A phenylalanine sits on a loop of the target, a thioredoxin-dependent peroxiredoxin from Mesorhizobium camelthorni, close to a strand that offers its backbone for pairing. An 86-residue minibinder is modelled against this surface. Every structure and every effect on binding described here is a computational prediction, not a measurement.

Target sequence: MLQNGDIFPSLTFARAGGGEIHLPGDLAGRFGVILFHRGSWCPYCNAQLAEFARAADTFAEEGIRVVSVSVDDREKSEALADKHKLGFPVGYGADVRAVSAATGAFVNEDPQCLQATGFVINPEGRIVTAVYSTRAIGRLMPTDVLNFVRHLKSLANN

Starting binder: GIDLKEVNSLINEFMYSKGKDPDDYFEVQYQFMEEGGRNVLYIIFYPVENLRVDDDVYEDIVEEIMRFLRRELSRRYPDILILRKR

Predicted starting complex, target first:
Amino acid sequence: MLQNGDIFPSLTFARAGGGEIHLPGDLAGRFGVILFHRGSWCPYCNAQLAEFARAADTFAEEGIRVVSVSVDDREKSEALADKHKLGFPVGYGADVRAVSAATGAFVNEDPQCLQATGFVINPEGRIVTAVYSTRAIGRLMPTDVLNFVRHLKSLANN
Amino acid sequence: GIDLKEVNSLINEFMYSKGKDPDDYFEVQYQFMEEGGRNVLYIIFYPVENLRVDDDVYEDIVEEIMRFLRRELSRRYPDILILRKR
């Protein structure tokens, strides 16, 4: 399991729309949000991603970058990104066992997917909070991230 | 560090020891935080939609689980505070 203060593990995913996502390096220099989700079939995952899409301007102002990743194939991931107008990178085709081994994310067996798992990392790639769910409902949301990042910035300025 | 698969297994073992299927009661969220220089593991129990017990019974079950977890884990992980979050 990943805890506060750990460096987020090096993971690489294929990116919807082309190229790759390299974590944590692609998020370096700003606060980062890493969202592993159950897939485009899950209504809670769709709602979560829609909320992050709506927060895009505020996140840009606060210096927060977002990445989402699931086991979905390329076509489903591109459709998900288009559906919600996701301006952030979307990783697809995640290896459930590799991600679970590296992060401790819980796994659903049927359909095989990652359970909702979220991380906030600082500009150096260290975890400042980690949220692990056994299923669908409990997950990291934009207001939680904003409140948390603003709090951390407040401590750094004092 | 603490292994959440072990924590989750302990929750399940407690429930089965009482003749209960945990899937009939809740799903679980775990959150790691640092507060006041201390490492905290928050555990949140989300009741299932079709829960068949009164709120009082549900709360008693969850508090018993939390007592069991603290008893099983505190000596092994003395630097982590294990708390329930509502």

The binder's first strand forms backbone hydrogen bonds with the target's Ala130, Tyr132 and Thr134, while its first helix lies against the target's Met1 and Phe106, the loop phenylalanine. Each design alters the running best, initially the starting binder. Substitutions always refer to binder residues.

The first design is Ile2Lys+Asn8Phe. Ile2, in a loop, grazes the target's Met1 and Gln3, and Asn8, on the helix, rests on its Phe106. In the model, the pair appears to impair binding and is dropped. Phe8 reaches the target's Phe106 and Thr134, but the binder's Leu4 leaves Phe106 and its Gln31 loses a hydrogen bond to the target's Thr129. The new ring may displace existing contacts, though Lys2 could share the blame.

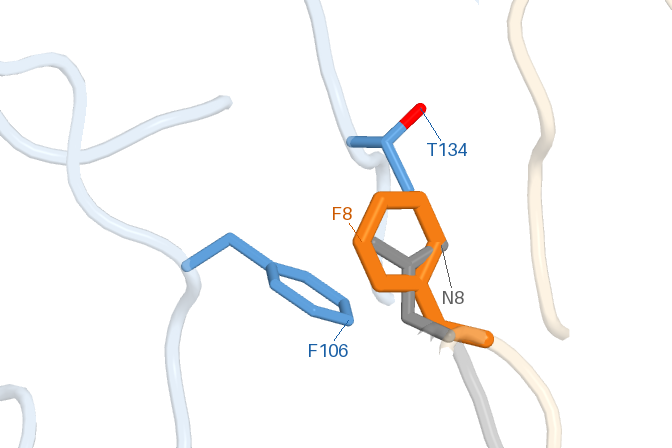
Asn8Phe beside the target's Phe106 and Thr134, with the old side chain gray, the new one orange and target residues blue. Only one of the repeated predictions is pictured each time, with dashes for its possible hydrogen bonds; the text follows the consensus of the predictions, so the two can differ.

Next is Lys5Arg+Phe45His. Lys5, on the helix, only brushes the target's Met1, Ser100 and Gly104 to Phe106, while Phe45, on the second strand, has no lasting target contact. The likely effect is stronger predicted binding, and both substitutions enter the running best. Arg5 lies against the target's Met1 and Gly104 and hydrogen-bonds to its Ser100. Arginine's broad tip, rich in hydrogen-bond donors, plausibly suits this polar spot, although His45, still out of contact, may contribute indirectly.

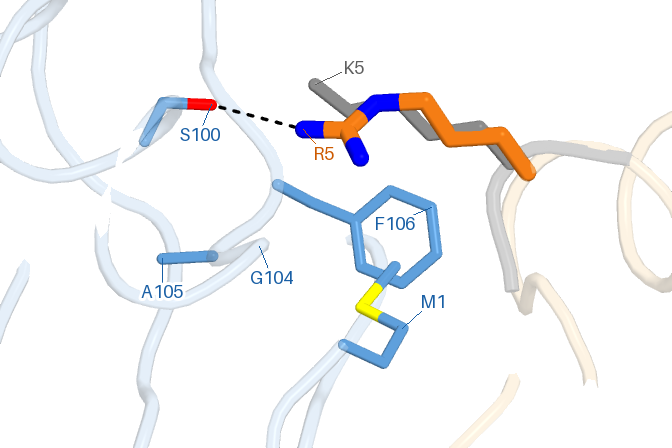
Lys5Arg with the target's Met1, Ser100, Gly104, Ala105 and Phe106.

In Leu4Val+Asp24Glu, the original leucine nestles among the target's Met1, Phe106 and Tyr132, and the loop aspartate makes no steady contact. Predicted binding is reduced, tentatively, so the running best stands. Val4 touches the same three residues and a few contacts form elsewhere, but the binder's Arg5 slips off the target's Met1. The shorter valine may fill this hydrophobic patch less well, though it is not tested apart from Glu24.

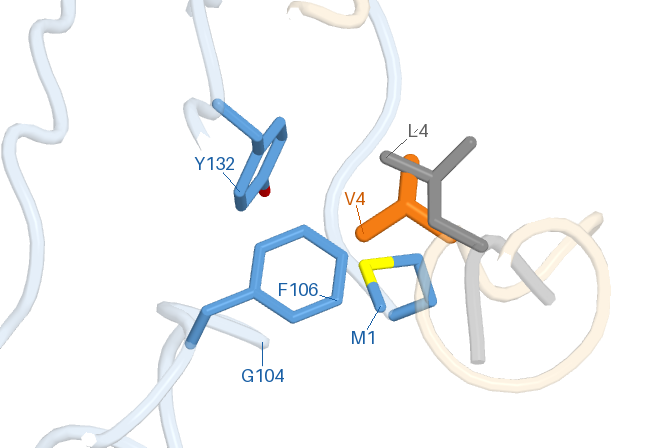
Leu4Val with the target's Met1, Gly104, Phe106 and Tyr132.

Met33Leu changes a first-strand residue that leans on the target's Phe148. Computed binding after this substitution is stronger, and it is carried forward. Leu33 keeps that contact, and both its backbone and the binder's Asn39 now hydrogen-bond to the target's Asn4. The binder's Phe32 also settles against the target's Ala130. Leucine is less flexible than methionine and may seat this end of the strand more firmly.

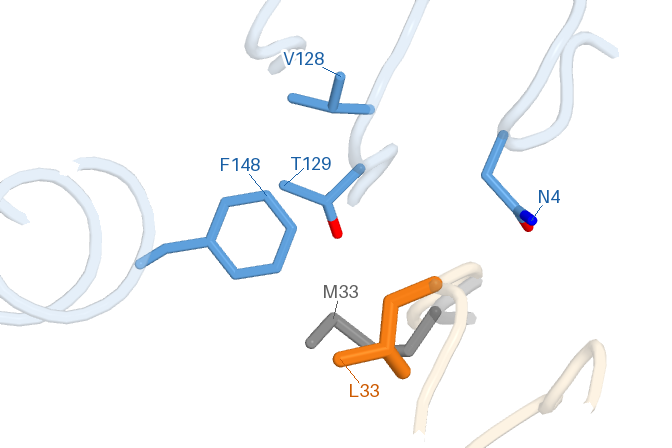
Met33Leu with the target's Asn4, Val128, Thr129 and Phe148.

Ile2Tyr+Leu33Arg+Tyr46Leu alters the lightly touching Ile2, the leucine on the target's Phe148, and a second-strand tyrosine covering the target's Ile137 and Gly138. If you make these substitutions, predicted binding goes down sharply, so none is kept. Tyr2 remains peripheral, Arg33 merely skims its neighbours, and Leu46 scarcely reaches the target's Gly138. Losing two nonpolar contacts at once probably explains the fall.

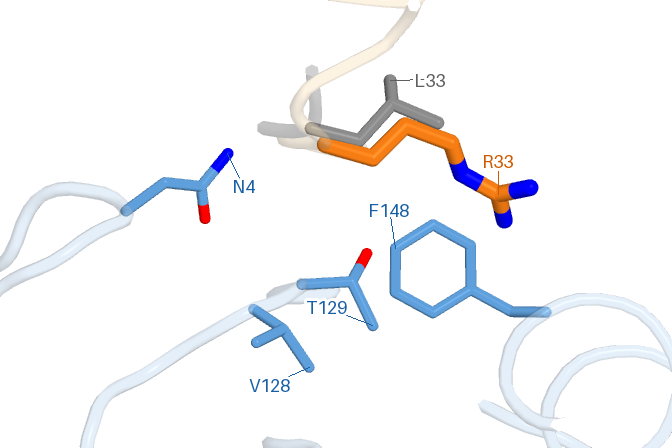
Leu33Arg with the target's Asn4, Val128, Thr129 and Phe148.

Arg5Leu+Phe32Tyr comes next. In the running best, Arg5 hydrogen-bonds to the target's Ser100 and the backbone of its Gly104 and Ala105, while Phe32 sits against its Gln3, Ala130 and Tyr132. The resulting sequence is expected to bind far more loosely and is set aside. Leu5 touches the target's Phe106, but its side chain cannot form hydrogen bonds. Tyr32 shifts from the target's Tyr132 toward its Asn4, perhaps to accommodate the added hydroxyl. Either change could be costly.

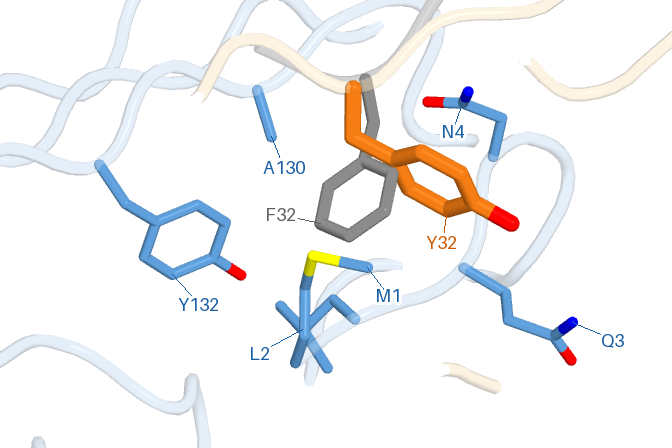
Phe32Tyr with the target's Met1, Leu2, Gln3, Asn4, Ala130 and Tyr132.

Ser17Ala changes a helix residue with no persistent target contact. It appears to have essentially no effect on modelled binding, and the running best keeps serine. Alanine makes no contact either, which probably accounts for the indifference.

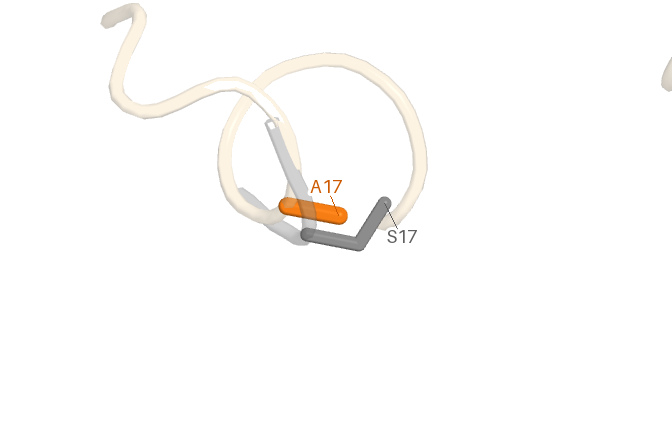
Ser17Ala, with no target residue near enough to be drawn.

In Lys20Leu+Gln29Met+Ile44Lys, only Gln29 starts at the interface, lying on the target's Val131 and Gly138 and hydrogen-bonding to the backbone of its Arg139. The likely effect is that computed binding gets stronger, and all three join the running best. Met29 trades the hydrogen bond for packing against that arginine and keeps the other two contacts, while the binder's Asn8 comes off the target's Phe106. A flexible nonpolar chain may suit the surface around the target's Val131, but Leu20 and Lys44, though out of contact, could also help.

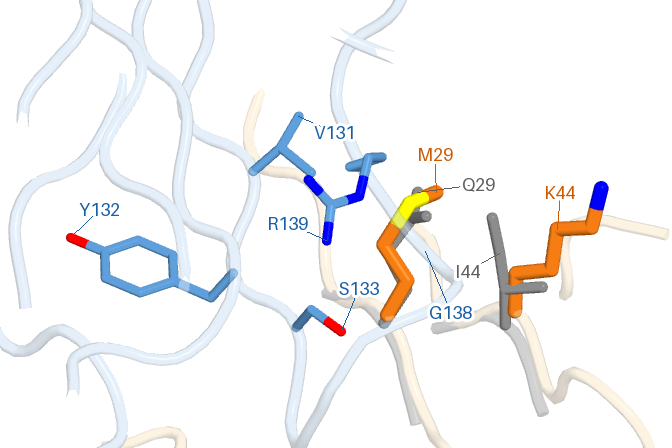
Gln29Met and Ile44Lys, with the target's Val131, Tyr132, Ser133, Gly138 and Arg139.

Tyr30Val+Phe32Trp+Leu33Asn replaces three first-strand side chains that rest, respectively, on the target's Phe106, its Gln3 and Tyr132, and its Phe148. Binding is tentatively predicted to be much reduced, and the design is discarded. Val30 no longer reaches the target's Phe106, and Trp32 moves to its Asn4. Asn33 stays on the target's Phe148 and gains a hydrogen bond to its Thr129. Backbone pairing survives at positions 30 and 32, suggesting that pairing cannot compensate for poorly fitting side chains.

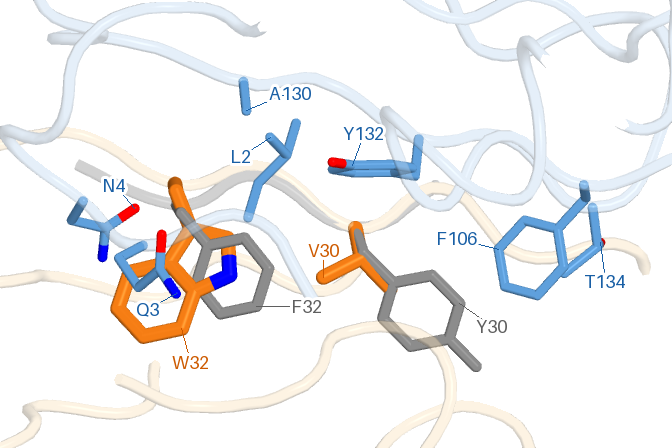
Phe32Trp and Tyr30Val with the target's Leu2, Gln3, Asn4, Phe106, Ala130, Tyr132 and Thr134.

Leu4Trp returns to the helix residue among the target's Met1, Phe106 and Tyr132. Modelled binding after this substitution is much weaker, so leucine stays. Trp4 touches the same trio, but the binder's Phe32 leaves the target's Tyr132, and its Arg5 and Leu33 each lose a hydrogen bond. The bulky ring probably crowds its neighbours. Together with the valine design, this suggests a space sized for leucine.

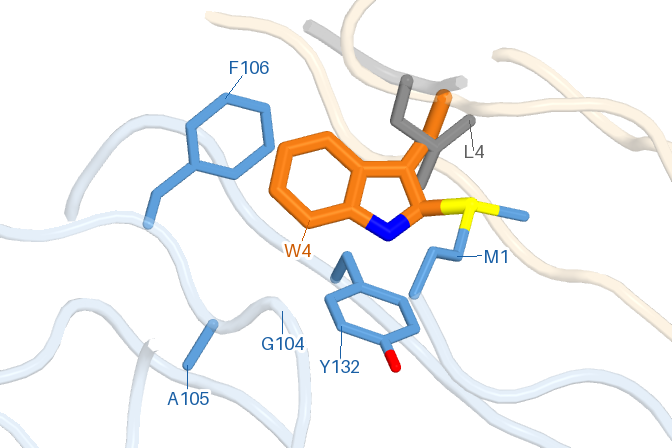
Leu4Trp with the target's Met1, Gly104, Ala105, Phe106 and Tyr132.

Tyr30Glu replaces a residue whose ring lies on the target's Phe106 and whose backbone pairs with its Tyr132. If you make this substitution, expected binding drops steeply, and it is not adopted. Glu30 preserves the pairing, but both it and the binder's Leu4 lose contact with the target's Phe106, and the binder's Arg5 gives up two hydrogen bonds. As with valine here, removing the ring seems to loosen the surrounding cluster.

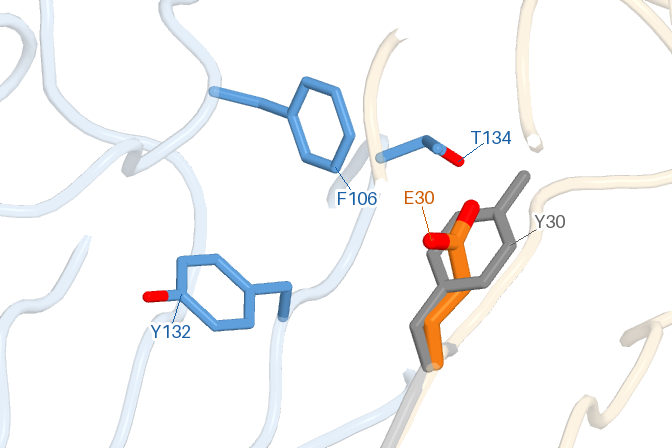
Tyr30Glu with the target's Phe106, Tyr132 and Thr134.

Ile2Asp changes the loop residue that just grazes the target's Met1 and Gln3. This sequence is predicted to bind more loosely, leaving the running best as it is. Asp2 barely meets the target's Met1, and although two contacts appear elsewhere, the binder's Leu33 and Asn39 lose their hydrogen bonds to the target's Asn4. Position 2's own faint contacts do not explain the result.

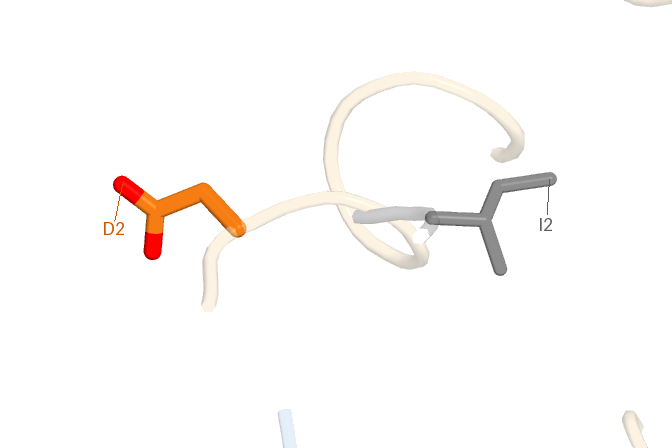
Ile2Asp, with the old binder laid onto the new pose and no target residue close enough to be drawn.

Arg5Phe+Glu27Leu+Phe32Pro involves the hydrogen-bonding Arg5, the strand-pairing Phe32, and Glu27, which lies along the target's Arg135 and Ile137 and hydrogen-bonds to the backbone of its Ala136 and Ile137. In the model, the combination appears to impair binding severely and is rejected. Phe5 and Leu27 still touch the target but lack the hydrogen bonds. Pro32, having no backbone NH, loses its pairing with the target's Ala130. Any of these losses could contribute.

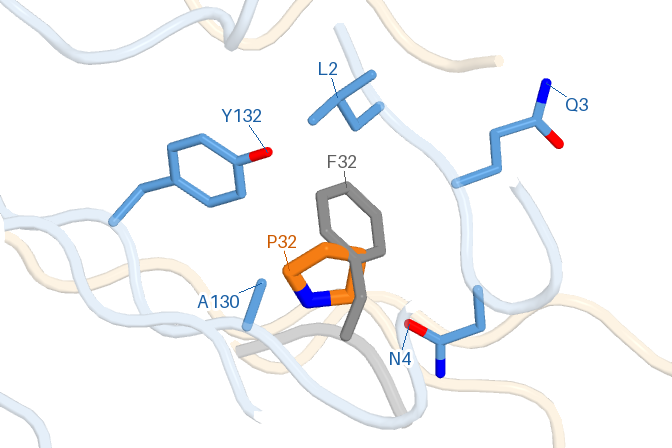
Phe32Pro with the target's Leu2, Gln3, Asn4, Ala130 and Tyr132.

Val28Ala changes a first-strand residue that hydrogen-bonds to the target's Thr134 through its backbone. The likely effect is that predicted binding gets neither stronger nor weaker, and valine remains. Ala28 makes the same bonds, presumably because they do not depend on the side chain.

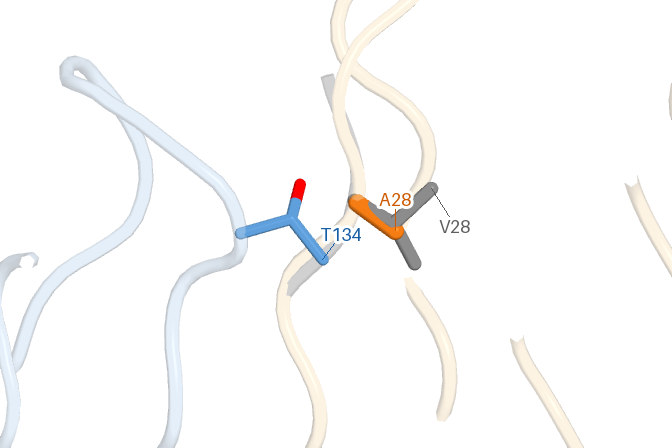
Val28Ala with the target's Thr134.

In Ile2Met+Glu27Phe+Glu49His, Glu27 starts out bonded to the backbone of the target's Ala136 and Ile137, Ile2 is peripheral, and the loop residue Glu49 brushes the target's Tyr44. Computed binding is greatly reduced, tentatively, and nothing is carried forward. Met2 stays marginal and His49 makes no steady contact. Phe27 lies on the target's Arg135 and Ile137 but, like leucine, cannot accept the loop's hydrogen bonds. The binder's Arg5 also loses contacts, so the cost may be shared.

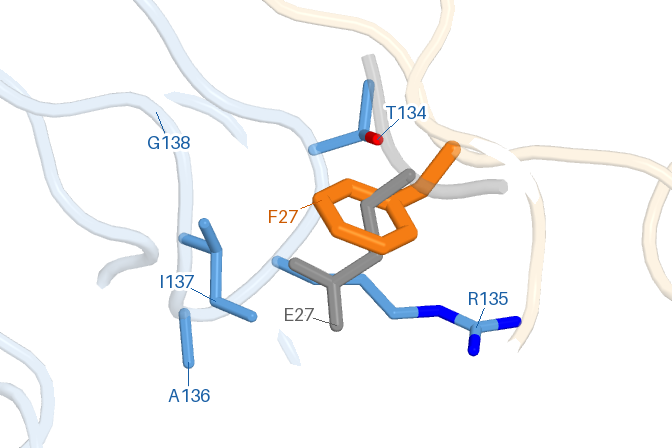
Glu27Phe with the target's Thr134, Arg135, Ala136, Ile137 and Gly138.

The overall best design carries Lys5Arg+Lys20Leu+Gln29Met+Met33Leu+Ile44Lys+Phe45His. It is predicted to bind far better than the starting binder, with a confidently modelled interface.

Final binder: GIDLREVNSLINEFMYSKGLDPDDYFEVMYQFLEEGGRNVLYIKHYPVENLRVDDDVYEDIVEEIMRFLRRELSRRYPDILILRKR

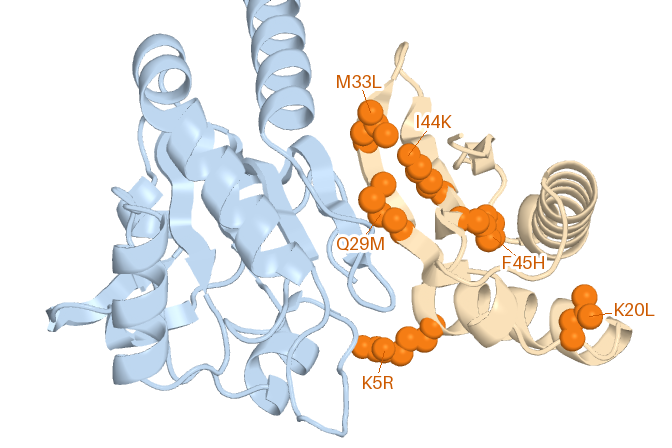
The final complex, with the target pale blue, the binder pale orange and the side chains that differ from the start as orange spheres.

The predictions favor a binder that pairs a strand with the target's Ala130, Tyr132 and Thr134 and surrounds it with well-sized side chains. The binder's Leu4, Tyr30 and Phe32 cover the patch around the target's Phe106 and Tyr132. Leucine at binder position 33 suits the target's Phe148, and, on evidence from combined substitutions, Met29 and Tyr46 suit the surface around its Gly138. Polar binder residues hold the margins: Arg5 donates hydrogen bonds around the target's Gly104, Glu27 accepts them from its Ala136 and Ile137, and Gln31 and Asn39 engage its Thr129 and Asn4. Binder positions 17 and 28 tolerate alanine.

The clearest things to avoid are tryptophan at binder position 4, glutamate at 30 and aspartate at 2. Designs with several substitutions also argue, less directly, against nonpolar residues at 5 or 27, polar ones at 33, a smaller side chain at 46, and tyrosine, tryptophan or proline at 32.